# Side-chain substitutions in a minibinder against ribosomal protein uL13

A lone tyrosine stood on a strand of the binding site, among hydrophobic side chains and numerous lysines and arginines. The target was the large ribosomal subunit protein uL13 from Sulfurihydrogenibium sp., and the binder was a helical protein of 91 residues. All structures and binding outcomes described here were computer predictions rather than measurements.

Target sequence: MKTFHLRKEDVKRDWYIIDAKGKNLGRLASLIANVLRGKHKPTFQPDVDCGDYVVVINADKFTVTGKKLTDKEYKFHTNAPGGLKVRNLQWMIEHKPTEALALAVERMLPKNKLQKRYMKRLKLYAGETHPHTAQNLKPLEEVSKLWKAI

Starting binder: GIEEALRELIRILREEKDLDRLIERVERKLEEVKKMGDKGLVMVFEAVIEQLKDFRERGGSEEEFEDLVMLMEVFLKMGLKEVIEERRAAQ

Initially, helix 4 of the binder supplied most of the interface. Its M70, L71, V74, F75 and M78 lay against a largely hydrophobic surface, while its E63, E73, K81 and E82 paired with target R27, R107, E99 and K96, respectively. Each design was made from, and compared with, the baseline, meaning the best design up to that point.

## L41->F, Q51->R and E73->R

Together, L41->F, Q51->R and E73->R were predicted to diminish binding severely. No reliable bound arrangement emerged. Binder L41 and Q51, on helix 3, had made no consistent contact, but E73 had formed a salt bridge with target R107. Facing that arginine with another was a plausible, though unisolated, cause.

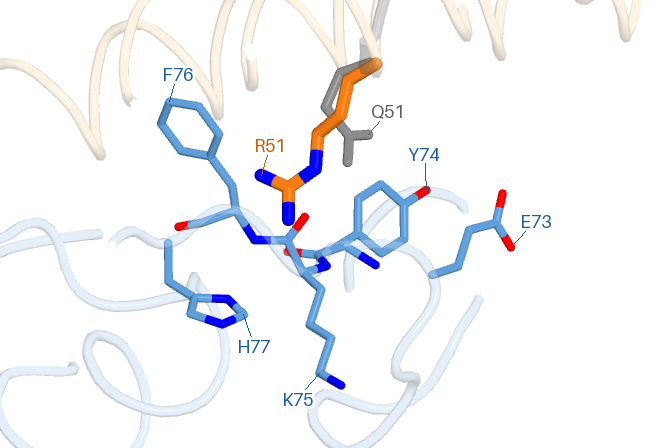
Q51->R, overlaid on the earlier pose near target Y74, K75 and F76, with the old side chain gray, the new one orange and target residues blue. The close-ups each come from a single predicted structure, whose polar contacts are dashed; the text counts only contacts that most of the models share.

## L71->H

The predicted effect of L71->H was negative. The leucine had rested against target V64 and L89, and with histidine the complex could not be placed reliably. A polar ring was probably ill suited to this aliphatic patch.

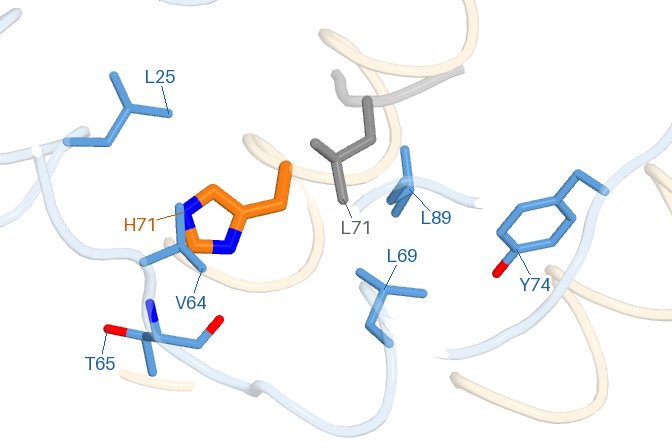
L71->H beside target V64, L69 and L89.

## M70->Q, E82->D and V83->N

The design carrying M70->Q, E82->D and V83->N was predicted to bind worse. Binder M70 had lain against target L25 and R107, whereas glutamine only grazed G26, A104 and M108. Binder D82 kept the bridge to target K96, and N83 drew closer to target L84. Lost methionine packing seemed the likeliest cost.

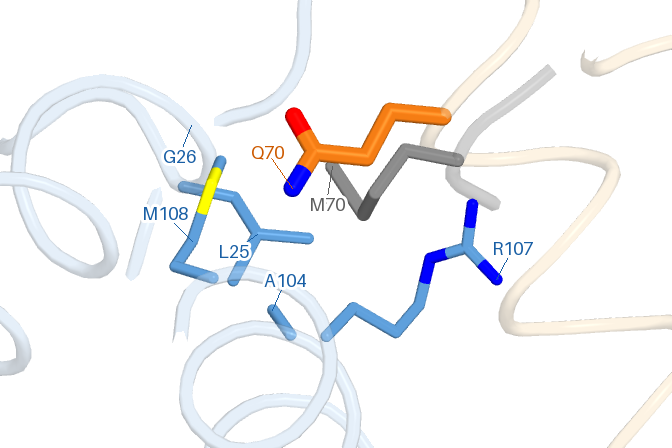
M70->Q among target L25, A104, R107 and M108.

## M43->E

M43->E was predicted to boost binding. The methionine on helix 3 had lacked a consistent partner, but glutamate lay against target K75 and formed a salt bridge with it. Binder I2 and D38 also reached target H77. An acid apparently suited this basic strand, and the design became the baseline.

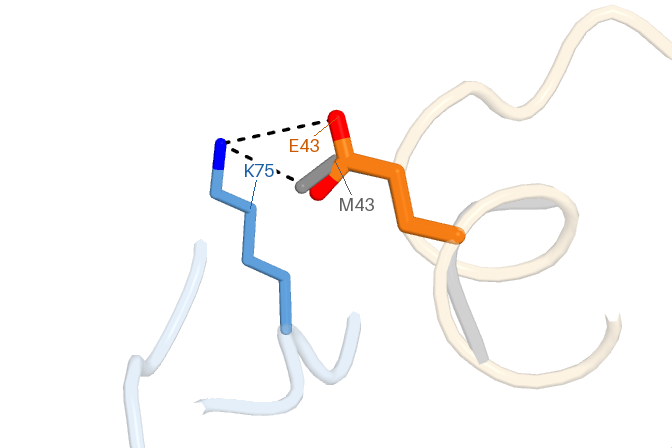
M43->E beside target K75, with the old binder overlaid on the new pose.

## Q51->E, K77->M and E86->M

Combining Q51->E, K77->M and E86->M was predicted to be harmful. Binder positions 51 and 77 still touched target L69 and L103, respectively. Binder M86 stayed against target T78 and K85 but could not keep the glutamate's bridge to K85. That loss may have contributed, although all three substitutions altered charge.

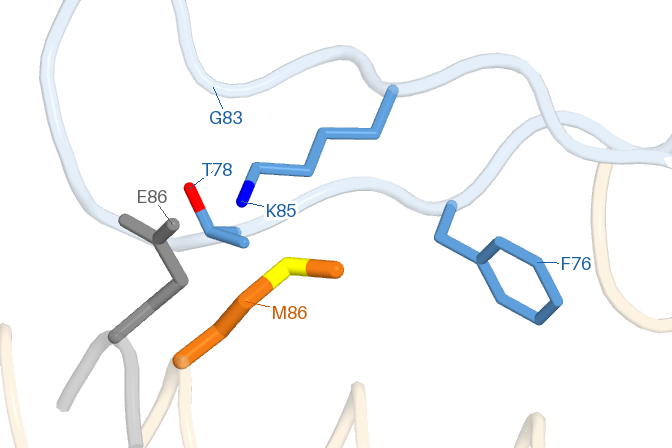
E86->M near target T78 and K85.

## K81->R

Predicted binding was essentially unchanged by K81->R. Arginine preserved the lysine's salt bridge with target E99 and additionally touched target L103. Either base seemed adequate, and the baseline stood.

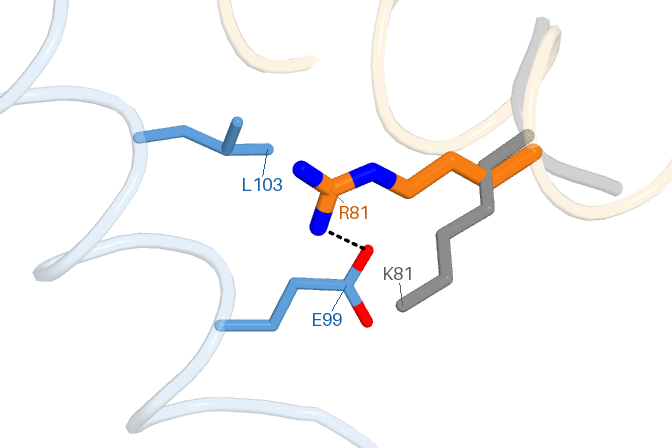
K81->R beside target E99 and L103.

## V44->N and E73->T

The pair V44->N and E73->T was predicted to be harmless but brought no gain. Binder position 44 exchanged packing on target Y74 for contact with K75, including a backbone hydrogen bond. Binder T73 touched target R107 without the former salt bridge, while binder K77 paired with target E106. Gains may have offset losses, and neither substitution was kept.

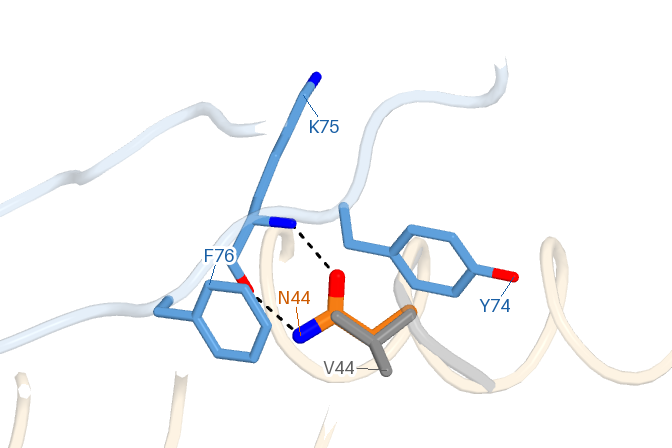
V44->N along target Y74, K75 and F76.

## F75->R

With F75->R, the binder was predicted to bind worse. The phenylalanine had nestled among target Y74, F76, N88, L89 and M92. Arginine retained only Y74 from that group and hydrogen-bonded to the backbone of target T70, and the binder shifted position. The mostly hydrophobic pocket appeared to prefer a ring to a charge.

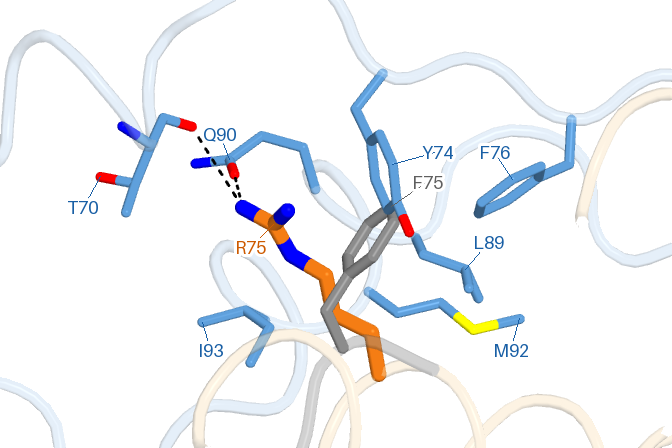
F75->R among target T70, Y74, F76, L89 and M92.

## D67->E and K81->L

D67->E with K81->L had a neutral predicted effect. Binder D67 had only brushed target N24 and G26, whereas the longer glutamate hydrogen-bonded to N24 and T65. Binder L81 gave up the bridge to target E99. These changes either cancelled or mattered little, and the baseline remained.

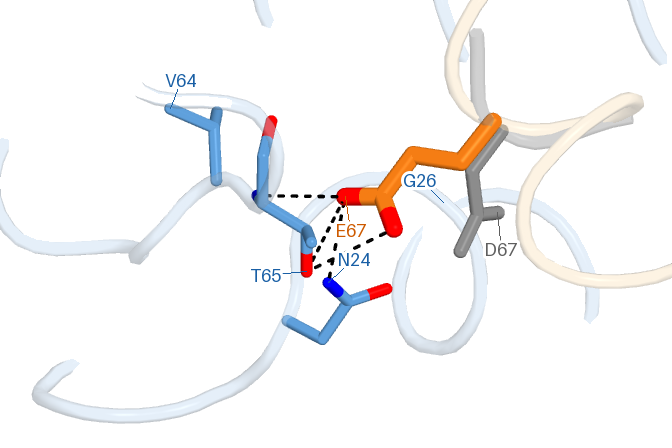
D67->E near target N24 and T65.

## A47->M, L68->Y and L71->I

The substitutions A47->M, L68->Y and L71->I were jointly predicted to diminish binding. Binder M47 kept the alanine's contact with target Y74 but lost K72, and position 68 remained peripheral. Binder I71 held target V64 and L69 but no longer reached L89. Shape may therefore have mattered at position 71, though the other substitutions could share the blame.

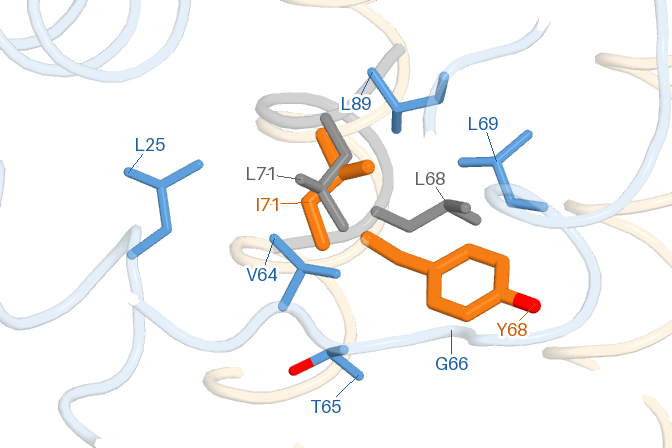
L71->I and L68->Y near target V64, T65, L69 and L89.

## K77->I

K77->I was predicted to be harmful. Both side chains lay against target L103, so the direct contacts did not explain the result. Elsewhere, binder I2 lost target H77 and binder V44 lost target Y74. As with the earlier methionine, a hydrophobic residue here brought no evident benefit.

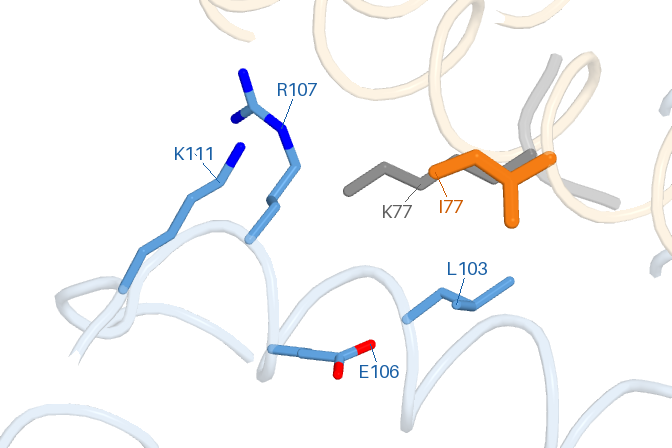
K77->I near target L103 and E106.

## D67->Q and E73->Q

For D67->Q with E73->Q, the predicted effect was negative. Binder Q67 gained packing on target V64 and hydrogen bonds to T65, but Q73 lost the bridge to target R107 and scarcely touched it. Binder V44 and A47 also left target Y74. Since the threonine design had tolerated losing that bridge, removing two acids opposite a basic surface, or loosening helix 3, was a more plausible explanation.

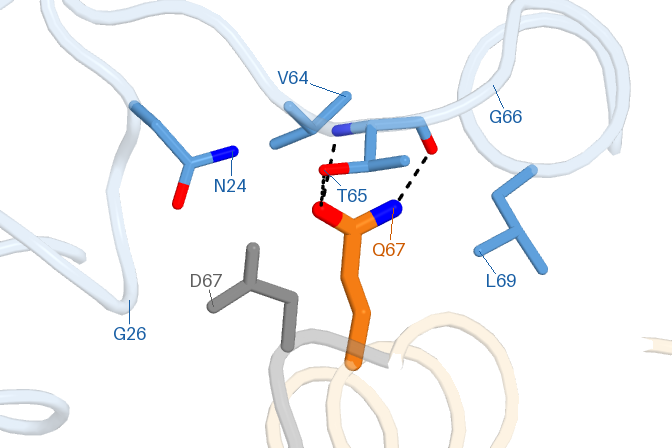
D67->Q near target N24, V64 and T65.

## R14->E and K81->R

The design with R14->E and K81->R was predicted to bind better. On helix 1, binder R14 had sat beside the like-charged target K111, and glutamate turned this into a salt bridge. Binder R81 again contacted target E99 and L103, and binder E85 gained a bridge to target K96. Because K81->R alone had been neutral, the charge reversal probably drove the gain. Both substitutions entered the baseline.

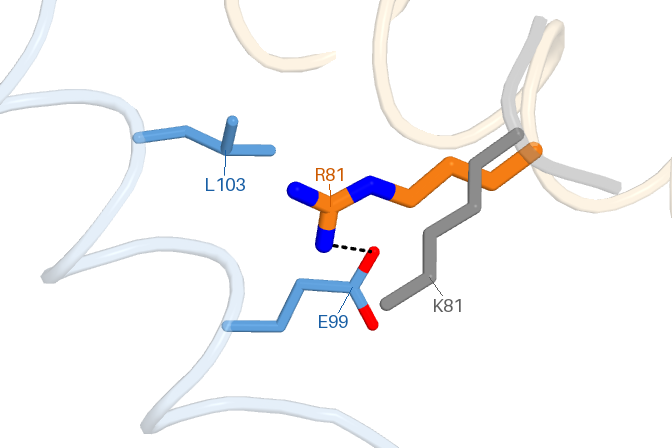
K81->R alongside target E99 and L103.

## A47->G and M78->Y

A47->G and M78->Y together had a strongly negative predicted effect. Glycine, which also tends to destabilize helices, lost the alanine's packing on target K72 and Y74. Binder Y78 kept target M92, K96 and E99 but lost A100 and L103, suggesting that a rigid ring fitted less well than flexible methionine. The two effects could not be separated.

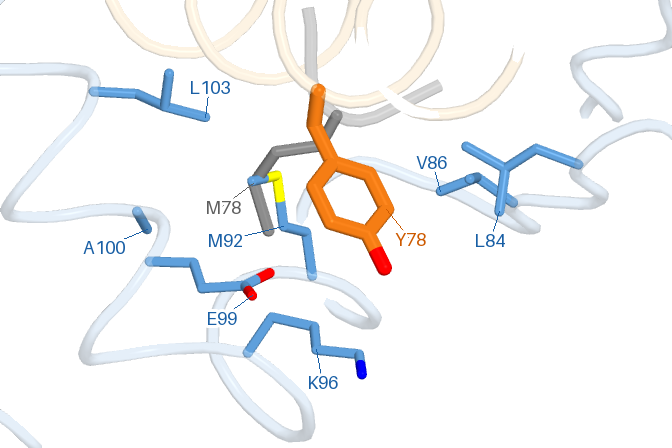
M78->Y among target M92, K96, E99, A100 and L103.

## Q51->Y, D54->E and G79->F

The combination of Q51->Y, D54->E and G79->F was predicted to be helpful. Binder Y51 kept the glutamine's contact with target L69, added K68 and hydrogen-bonded to Y74, while binder E54 preserved the bridge to K68. Binder G79 had hardly reached the target, but phenylalanine packed against its Y74, F76, R87 and M92. The rings plausibly filled unused space, although binder E43 lost its bridge to target K75. This design became the baseline.

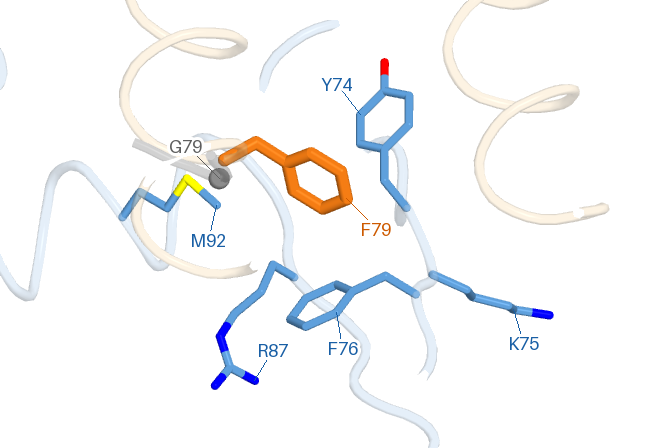
G79->F among target Y74, F76, R87 and M92.

## E54->D and D67->E

Little change in binding was predicted for E54->D with D67->E. Binder D54 still paired with target K68, and E67 added a hydrogen bond to target N24 beside the existing one to T65. The extra bond brought no apparent advantage, and the baseline was retained.

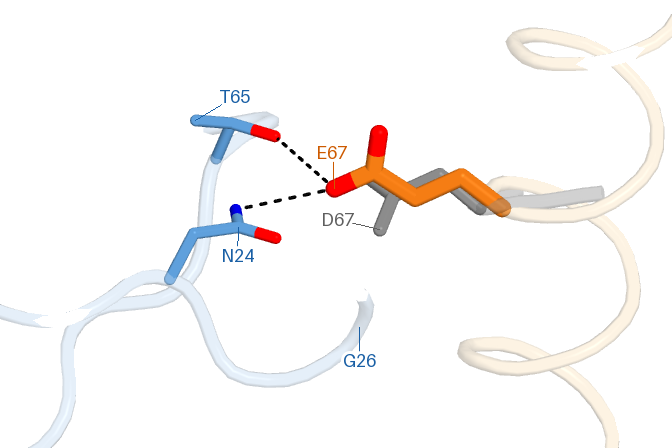
D67->E beside target N24 and T65.

## E54->D

By itself, E54->D was predicted to be harmless, and it was not adopted. Either acid bridged to target K68. This suggested that the earlier gain had come from Y51, F79 or both, rather than from lengthening residue 54.

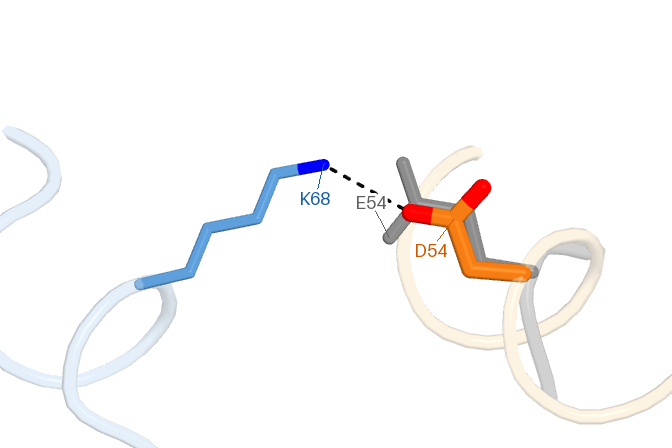
E54->D beside target K68.

## What the predictions favored

The best design carried R14->E, M43->E, Q51->Y, D54->E, G79->F and K81->R. It was predicted to bind far better than the starting binder, with a confidently modelled interface.

Final binder: GIEEALRELIRILEEEKDLDRLIERVERKLEEVKKMGDKGLVEVFEAVIEYLKEFRERGGSEEEFEDLVMLMEVFLKMFLREVIEERRAAQ

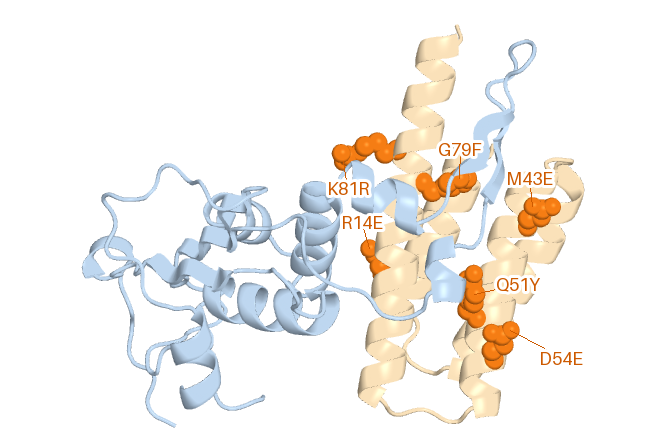
The final complex, with the target pale blue, the binder pale orange and side chains that differ from the start as orange spheres.

The predictions favored a hydrophobic core on binder helix 4, with methionine at 70 against target L25, leucine at 71 against V64 and L69, valine at 74 and methionine at 78 against A100 and L103, and phenylalanine at 75 against L89 and M92. Aromatics at binder positions 51 and 79, introduced together, extended this core around target Y74, which binder V44 and A47 also touched.

Around the core, acids were generally favored opposite the target's bases, notably at binder position 14 facing K111 and at 54, where either length served, facing K68. Further acids met target R27, R87, K96 and R107. Glutamate at binder position 43 was predicted to help when introduced, although its bridge did not persist. Lysine or arginine suited binder position 81, opposite target E99, and lysine was preferred at 77.

The predictions argued against histidine at binder position 71, arginine at 75 and isoleucine at 77. Less certainly, since these came in combinations, they disfavored glutamine at 70, arginine at 73, glycine at 47 and tyrosine at 78.